Scientist: The target is the hemoglobin-like protein HbN from Alphaproteobacteria.

Target sequence: MSQTLYDKYGGFKTVSRIVMTFYDLVLDSDEVGGFFEDVDLPRLVDHQTKFISSLLGGPVSFNDDRLLAVHRTLDIGHADFDFISNLLCEALEAHGMSEADIKTTLAAVDSKRHVIVTTS

Starting minibinder sequence: SPRLVHLLLAVLVMLAIHLWFALEEREELRRREEEGEEIEEEEAERPFTPEELAKLARAIEIALRAFRAAR

All complexes here are modeled, so both structures and binding outcomes are predictions, not measurements.

What happens in the first round, with binder Leu64 to His?

Colleague: The variant is a better predicted binder and becomes the reference, the design to beat. Leucine, in helix 3, rests against target Leu74. Histidine keeps that contact and adds hydrogen bonds to target Asp75 and the backbone of Thr73 and Leu74. This loop probably suits a side chain that can engage its polar groups.

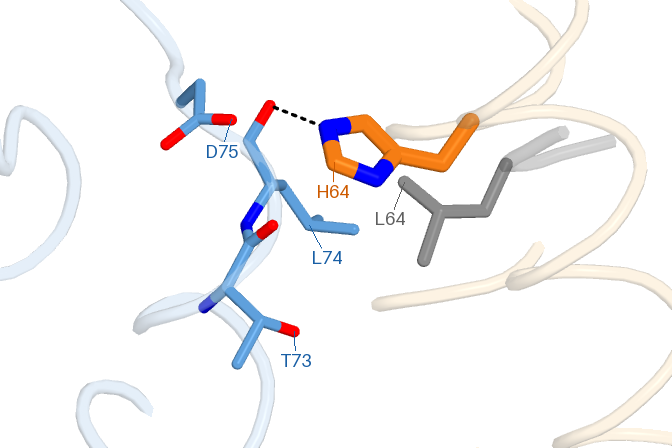
Binder Leu64 to His beside target Thr73, Leu74 and Asp75, with the old side chain gray, the new one orange and target residues blue. Throughout, dashed lines are the polar contacts of just the one model drawn; only those that persist from model to model count as bonds in the text.

Scientist: What about Pro47 to Thr, in a binder loop?

Colleague: That also gives a better predicted binder, and it is carried forward. Either residue only grazes target Arg43, so direct contacts don't explain the gain. Replacing rigid proline may let nearby charges rearrange: binder Glu25 switches its salt bridge from target Arg43 to Lys50, and binder Glu52 pairs with Arg43.

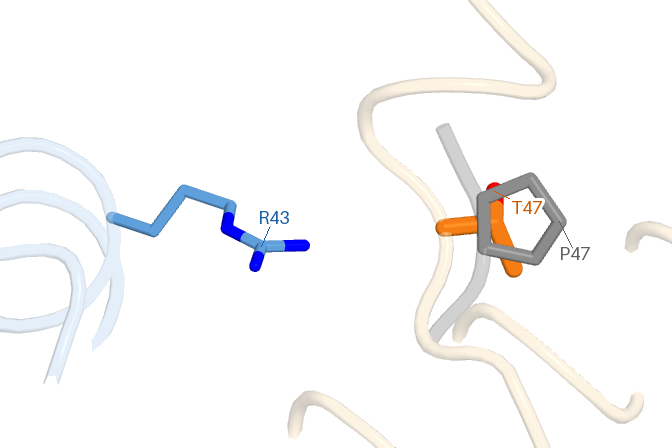
Binder Pro47 to Thr near target Arg43.

Scientist: In helix 1, how does binder His18 to Trp fare?

Colleague: It is a far poorer predicted binder. Histidine fits against target Arg43, Leu44 and His47, hydrogen bonding to His47 through both side chain and backbone. Tryptophan may be too bulky, but the variant cannot be placed reliably, so its contacts are unknown.

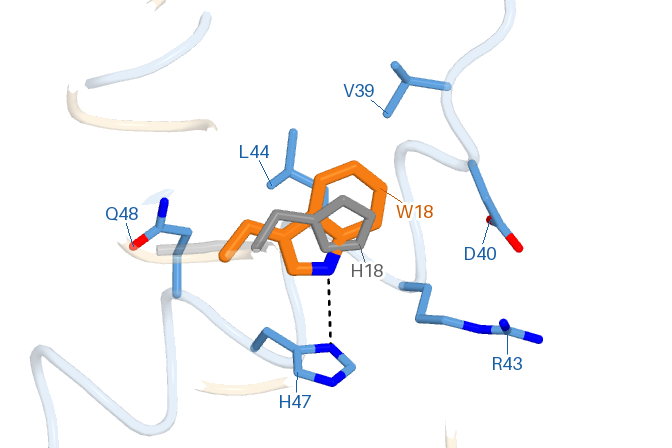
Binder His18 to Trp among target Arg43, Leu44 and His47.

Scientist: And binder His18 to Phe?

Colleague: Again, a much poorer predicted binder, with no trustworthy model of the complex. Phenylalanine is closer to histidine in size but has no ring nitrogens, which suggests that hydrogen bonding matters as well as fit.

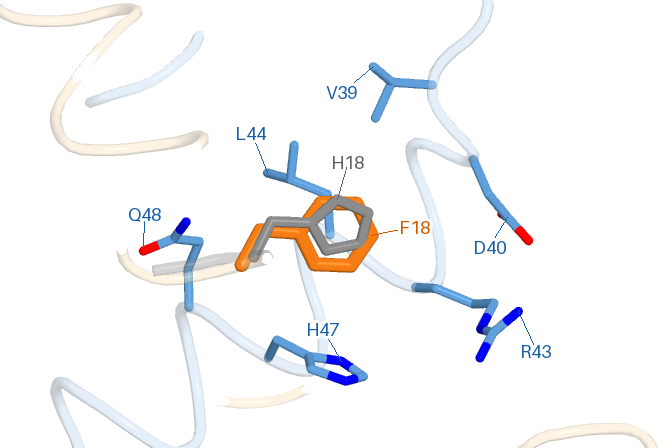
Binder His18 to Phe with target Arg43, Leu44 and His47.

Scientist: What does binder His18 to Tyr do?

Colleague: It too makes a far poorer predicted binder, so His18 stays. Tyrosine still meets target Arg43, Leu44 and His47, and reaches Val39, but the hydrogen bonds to His47 disappear. Apparently none of these larger rings reproduces histidine's polar geometry.

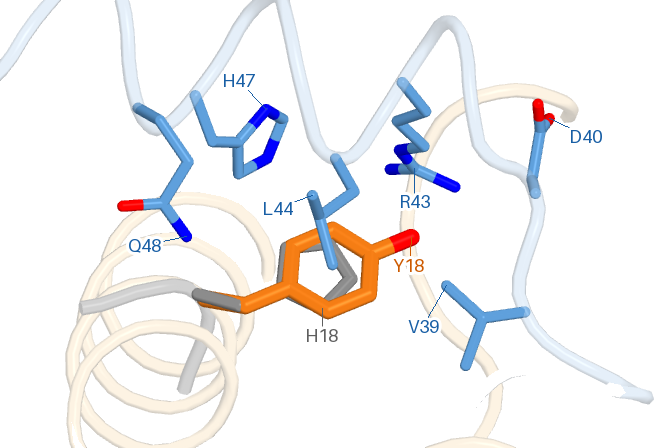
Binder His18 to Tyr beside target Val39, Arg43, Leu44 and His47.

Scientist: Next door, what comes of binder Ile17 to Asn?

Colleague: Predicted binding is about the same, and the reference stands. Isoleucine lies against target Gln48 and Phe51. Asparagine still touches Phe51 and hydrogen bonds to Gln48, perhaps making up for the lost nonpolar surface.

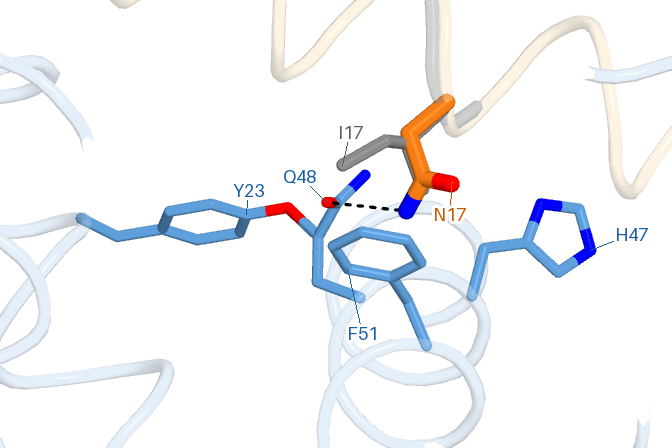
Binder Ile17 to Asn near target Gln48 and Phe51.

Scientist: And binder Ile17 to Leu?

Colleague: This one is a poorer predicted binder and is set aside. Leucine keeps target Phe51 but loses Gln48. It is about as hydrophobic as isoleucine but branches differently, so the missing contact is a plausible cause, although contacts shift elsewhere too.

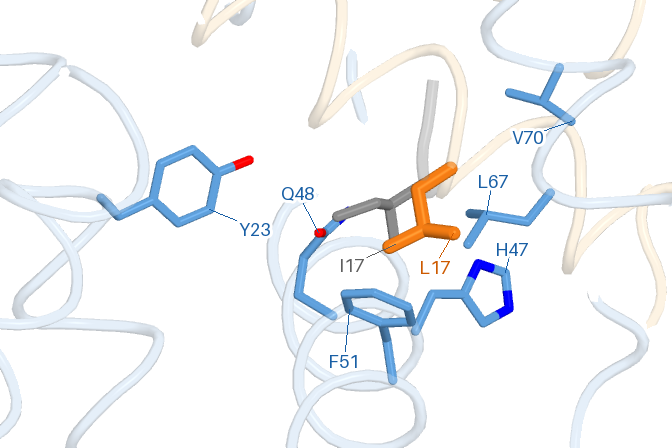
Binder Ile17 to Leu with target Tyr23, Gln48 and Phe51.

Scientist: Farther along helix 1, what about binder Glu25 to Asn?

Colleague: The result is a far poorer predicted binder. Glutamate hydrogen bonds to target His47 and forms a salt bridge with Lys50, while the shorter, neutral asparagine only brushes His47. Those interactions seem to outweigh any repulsion between the glutamate and nearby target Asp46.

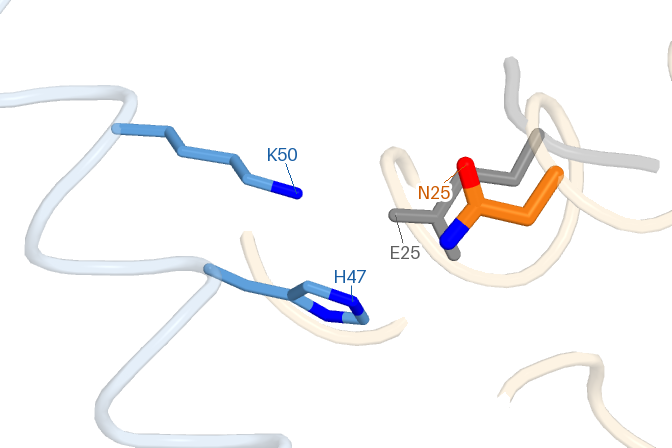
Binder Glu25 to Asn beside target His47 and Lys50.

Scientist: How does the round with binder Leu8 to Trp go?

Colleague: It yields neither a better nor a poorer predicted binder, so Leu8 remains. Both side chains reach from helix 1 to target Val32 and Phe35. That nonpolar patch appears to accommodate the larger ring, with contacts gained and lost elsewhere.

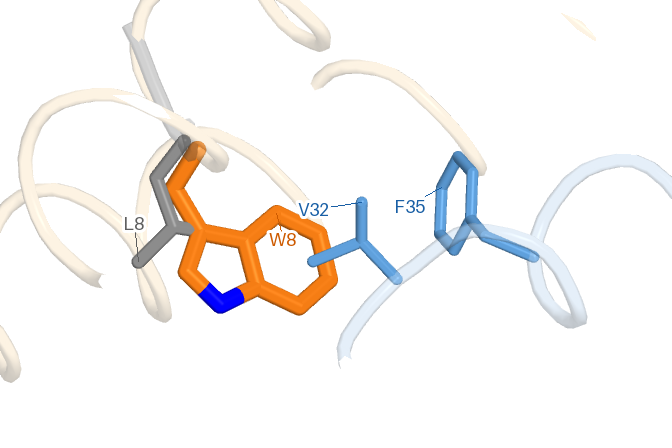
Binder Leu8 to Trp against target Val32 and Phe35.

Scientist: Back in the loop, what of binder Phe48 to Met?

Colleague: Predicted binding hardly moves, and the reference is kept. Phenylalanine leans on target Arg43 and His47, whereas methionine just skims Arg43. The ring's contacts therefore seem to contribute little.

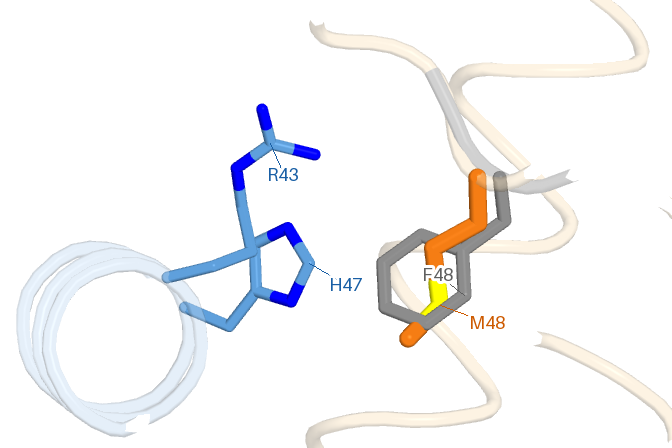
Binder Phe48 to Met near target Arg43 and His47.

Scientist: What happens with binder Trp20 to Ala, in helix 1?

Colleague: A better predicted binder results, and it becomes the reference. Tryptophan touches target Phe51, Phe62, Asn63 and Arg66; alanine sits against Phe62, Arg66 and Val70. Binder Phe21 also gains target Phe62, and binder Leu12 regains target Leu74. Removing bulk may let the helix settle more comfortably.

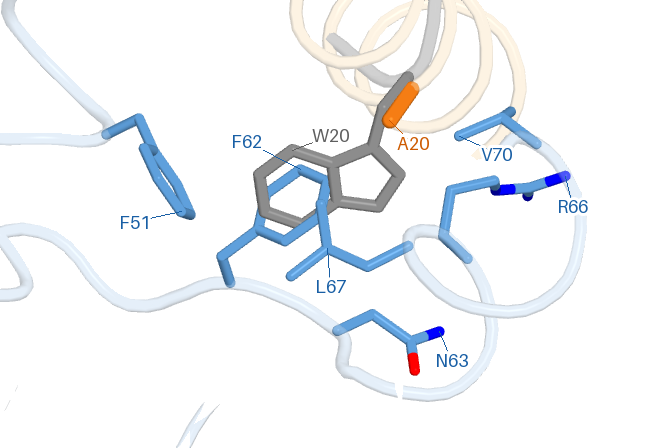
Binder Trp20 to Ala among target Phe51, Phe62, Asn63, Arg66 and Val70.

Scientist: And binder Ala63 to Gly, in helix 3?

Colleague: It is a comparable predicted binder and is not retained. Alanine's methyl group meets target Phe35, which glycine scarcely reaches. That small contact looks dispensable.

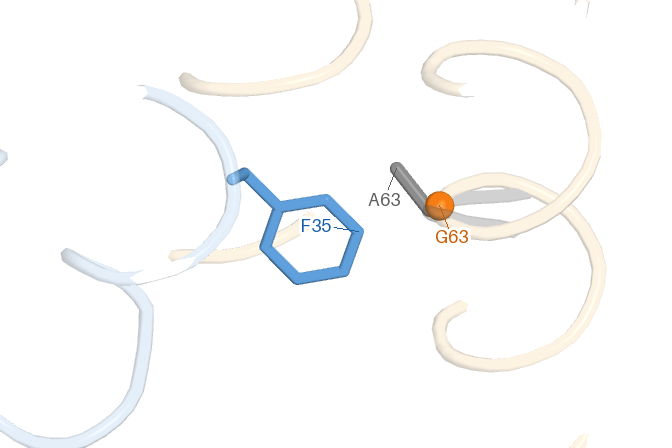
Binder Ala63 to Gly beside target Phe35.

Scientist: What does binder Ile17 to Leu do on the present reference?

Colleague: This time predicted binding is essentially unchanged, and Ile17 stays. With binder Ala20 in place, leucine touches both target Gln48 and Phe51, as isoleucine does. That supports a role for the Gln48 contact and shows how a substitution's effect can depend on its neighbors.

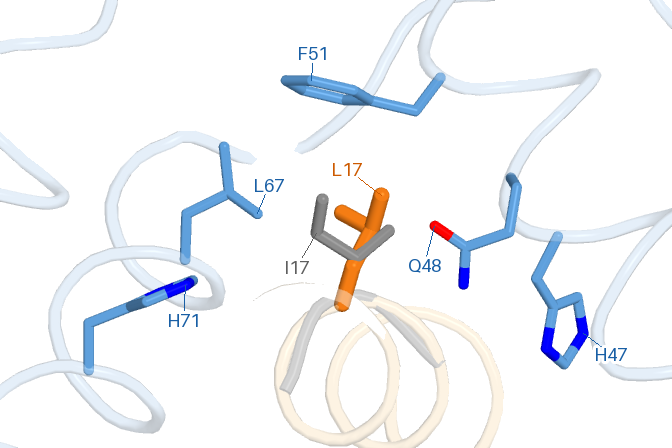
Binder Ile17 to Leu near target Gln48, Phe51 and Leu67.

Scientist: How about binder Leu9 to Ala, in helix 1?

Colleague: That makes a better predicted binder, which takes over as the reference. Leucine contacts target Ile76, Asp80 and Ile84, and alanine keeps only Asp80. However, binder His6 now touches target Ala79 and hydrogen bonds to Asp80. The smaller residue may make room for a polar partner to reach that aspartate.

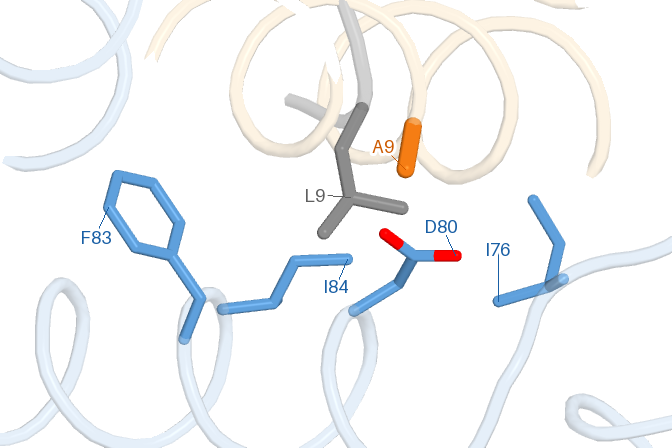
Binder Leu9 to Ala with target Ile76, Asp80 and Ile84.

Scientist: What follows from the adjacent substitution, binder Ala10 to Val?

Colleague: The two are similar predicted binders, so alanine stays. It touches target Val26 and Ile84, and valine adds Phe22 and Phe83. This hydrophobic pocket seems to have spare room, but filling it brings no clear benefit.

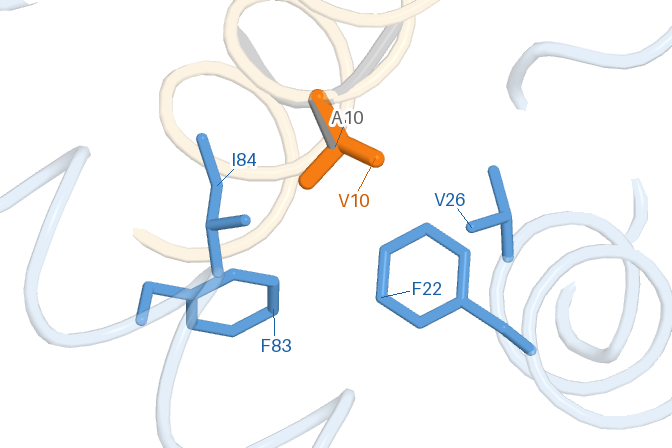
Binder Ala10 to Val among target Phe22, Val26, Phe83 and Ile84.

Scientist: And binder Leu7 to Arg, a turn earlier?

Colleague: Predicted binding stays level, and the reference holds. Leucine lies against target Val26 and Phe83. Arginine keeps Phe83, forms a salt bridge with target Asp28 and hydrogen bonds to the backbone of Leu25 and Val26. The cost of stripping water from these groups may cancel the gain.

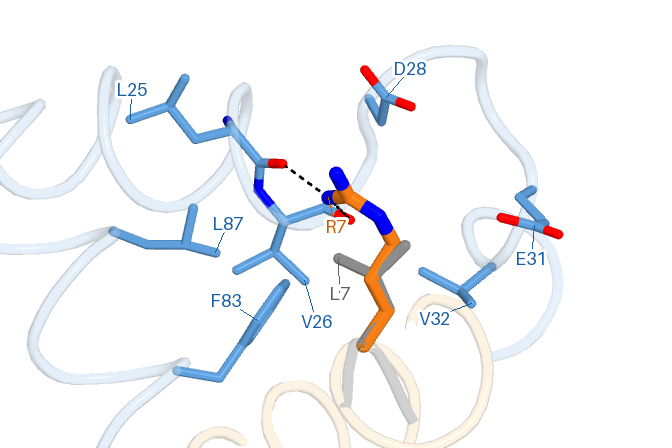
Binder Leu7 to Arg beside target Leu25, Val26, Asp28 and Phe83.

Scientist: What about binder Leu4 to Lys, near the start of that helix?

Colleague: It is much the same as a predicted binder and is not adopted. Leucine rests on target Glu31, while lysine makes only glancing contact and forms no salt bridge. Nearby opposite charges do not necessarily pair.

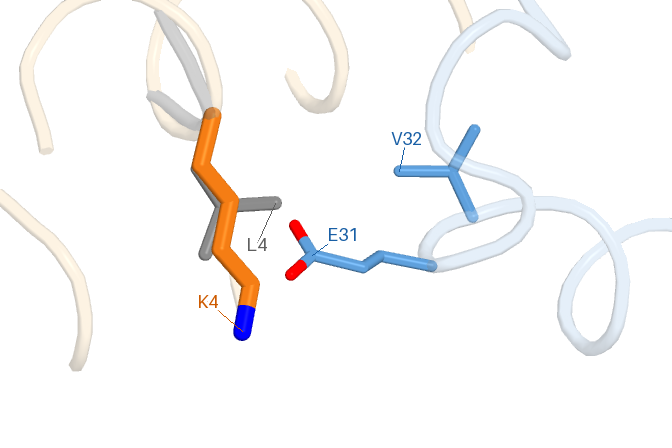
Binder Leu4 to Lys near target Glu31 and Val32.

Scientist: Which design comes out best overall?

Colleague: The one combining Leu64 to His, Pro47 to Thr, Trp20 to Ala and Leu9 to Ala. It is a far better predicted binder than the start, with a confidently modeled interface.

Its sequence: SPRLVHLLAAVLVMLAIHLAFALEEREELRRREEEGEEIEEEEAERTFTPEELAKLARAIEIAHRAFRAAR

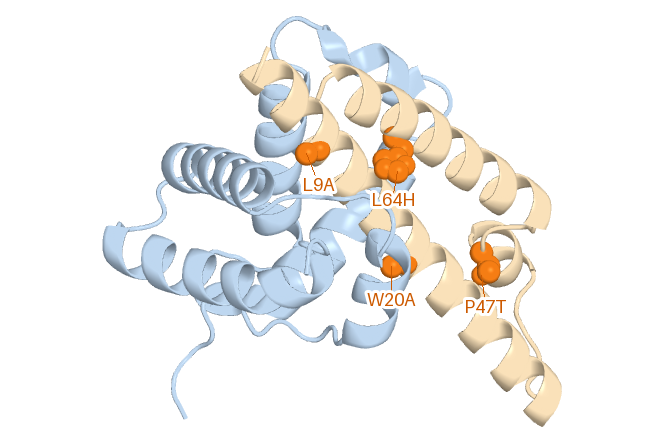
The whole final complex, with the target pale blue, the binder pale orange and side chains that differ from the start as orange spheres.

Scientist: So what does this target want from a binder?

Colleague: The predictions favor a largely hydrophobic helix 1 with precise polar anchors: binder His18 bonding to target His47, and binder Glu25 reaching target His47 and Lys50. Binder Leu8, Val11, Met14 and Phe21 supply nonpolar contact, though of these only Leu8 is varied. Binder position 17 can be polar or nonpolar, apparently provided it meets both target Gln48 and Phe51.

They also favor small alanines at binder positions 9 and 20, threonine over proline at 47, and histidine at 64 to bond with the target backbone at Thr73 and Leu74. They argue against larger aromatics at binder position 18, against a short neutral residue at 25, and against assuming that extra bulk or extra contacts will help.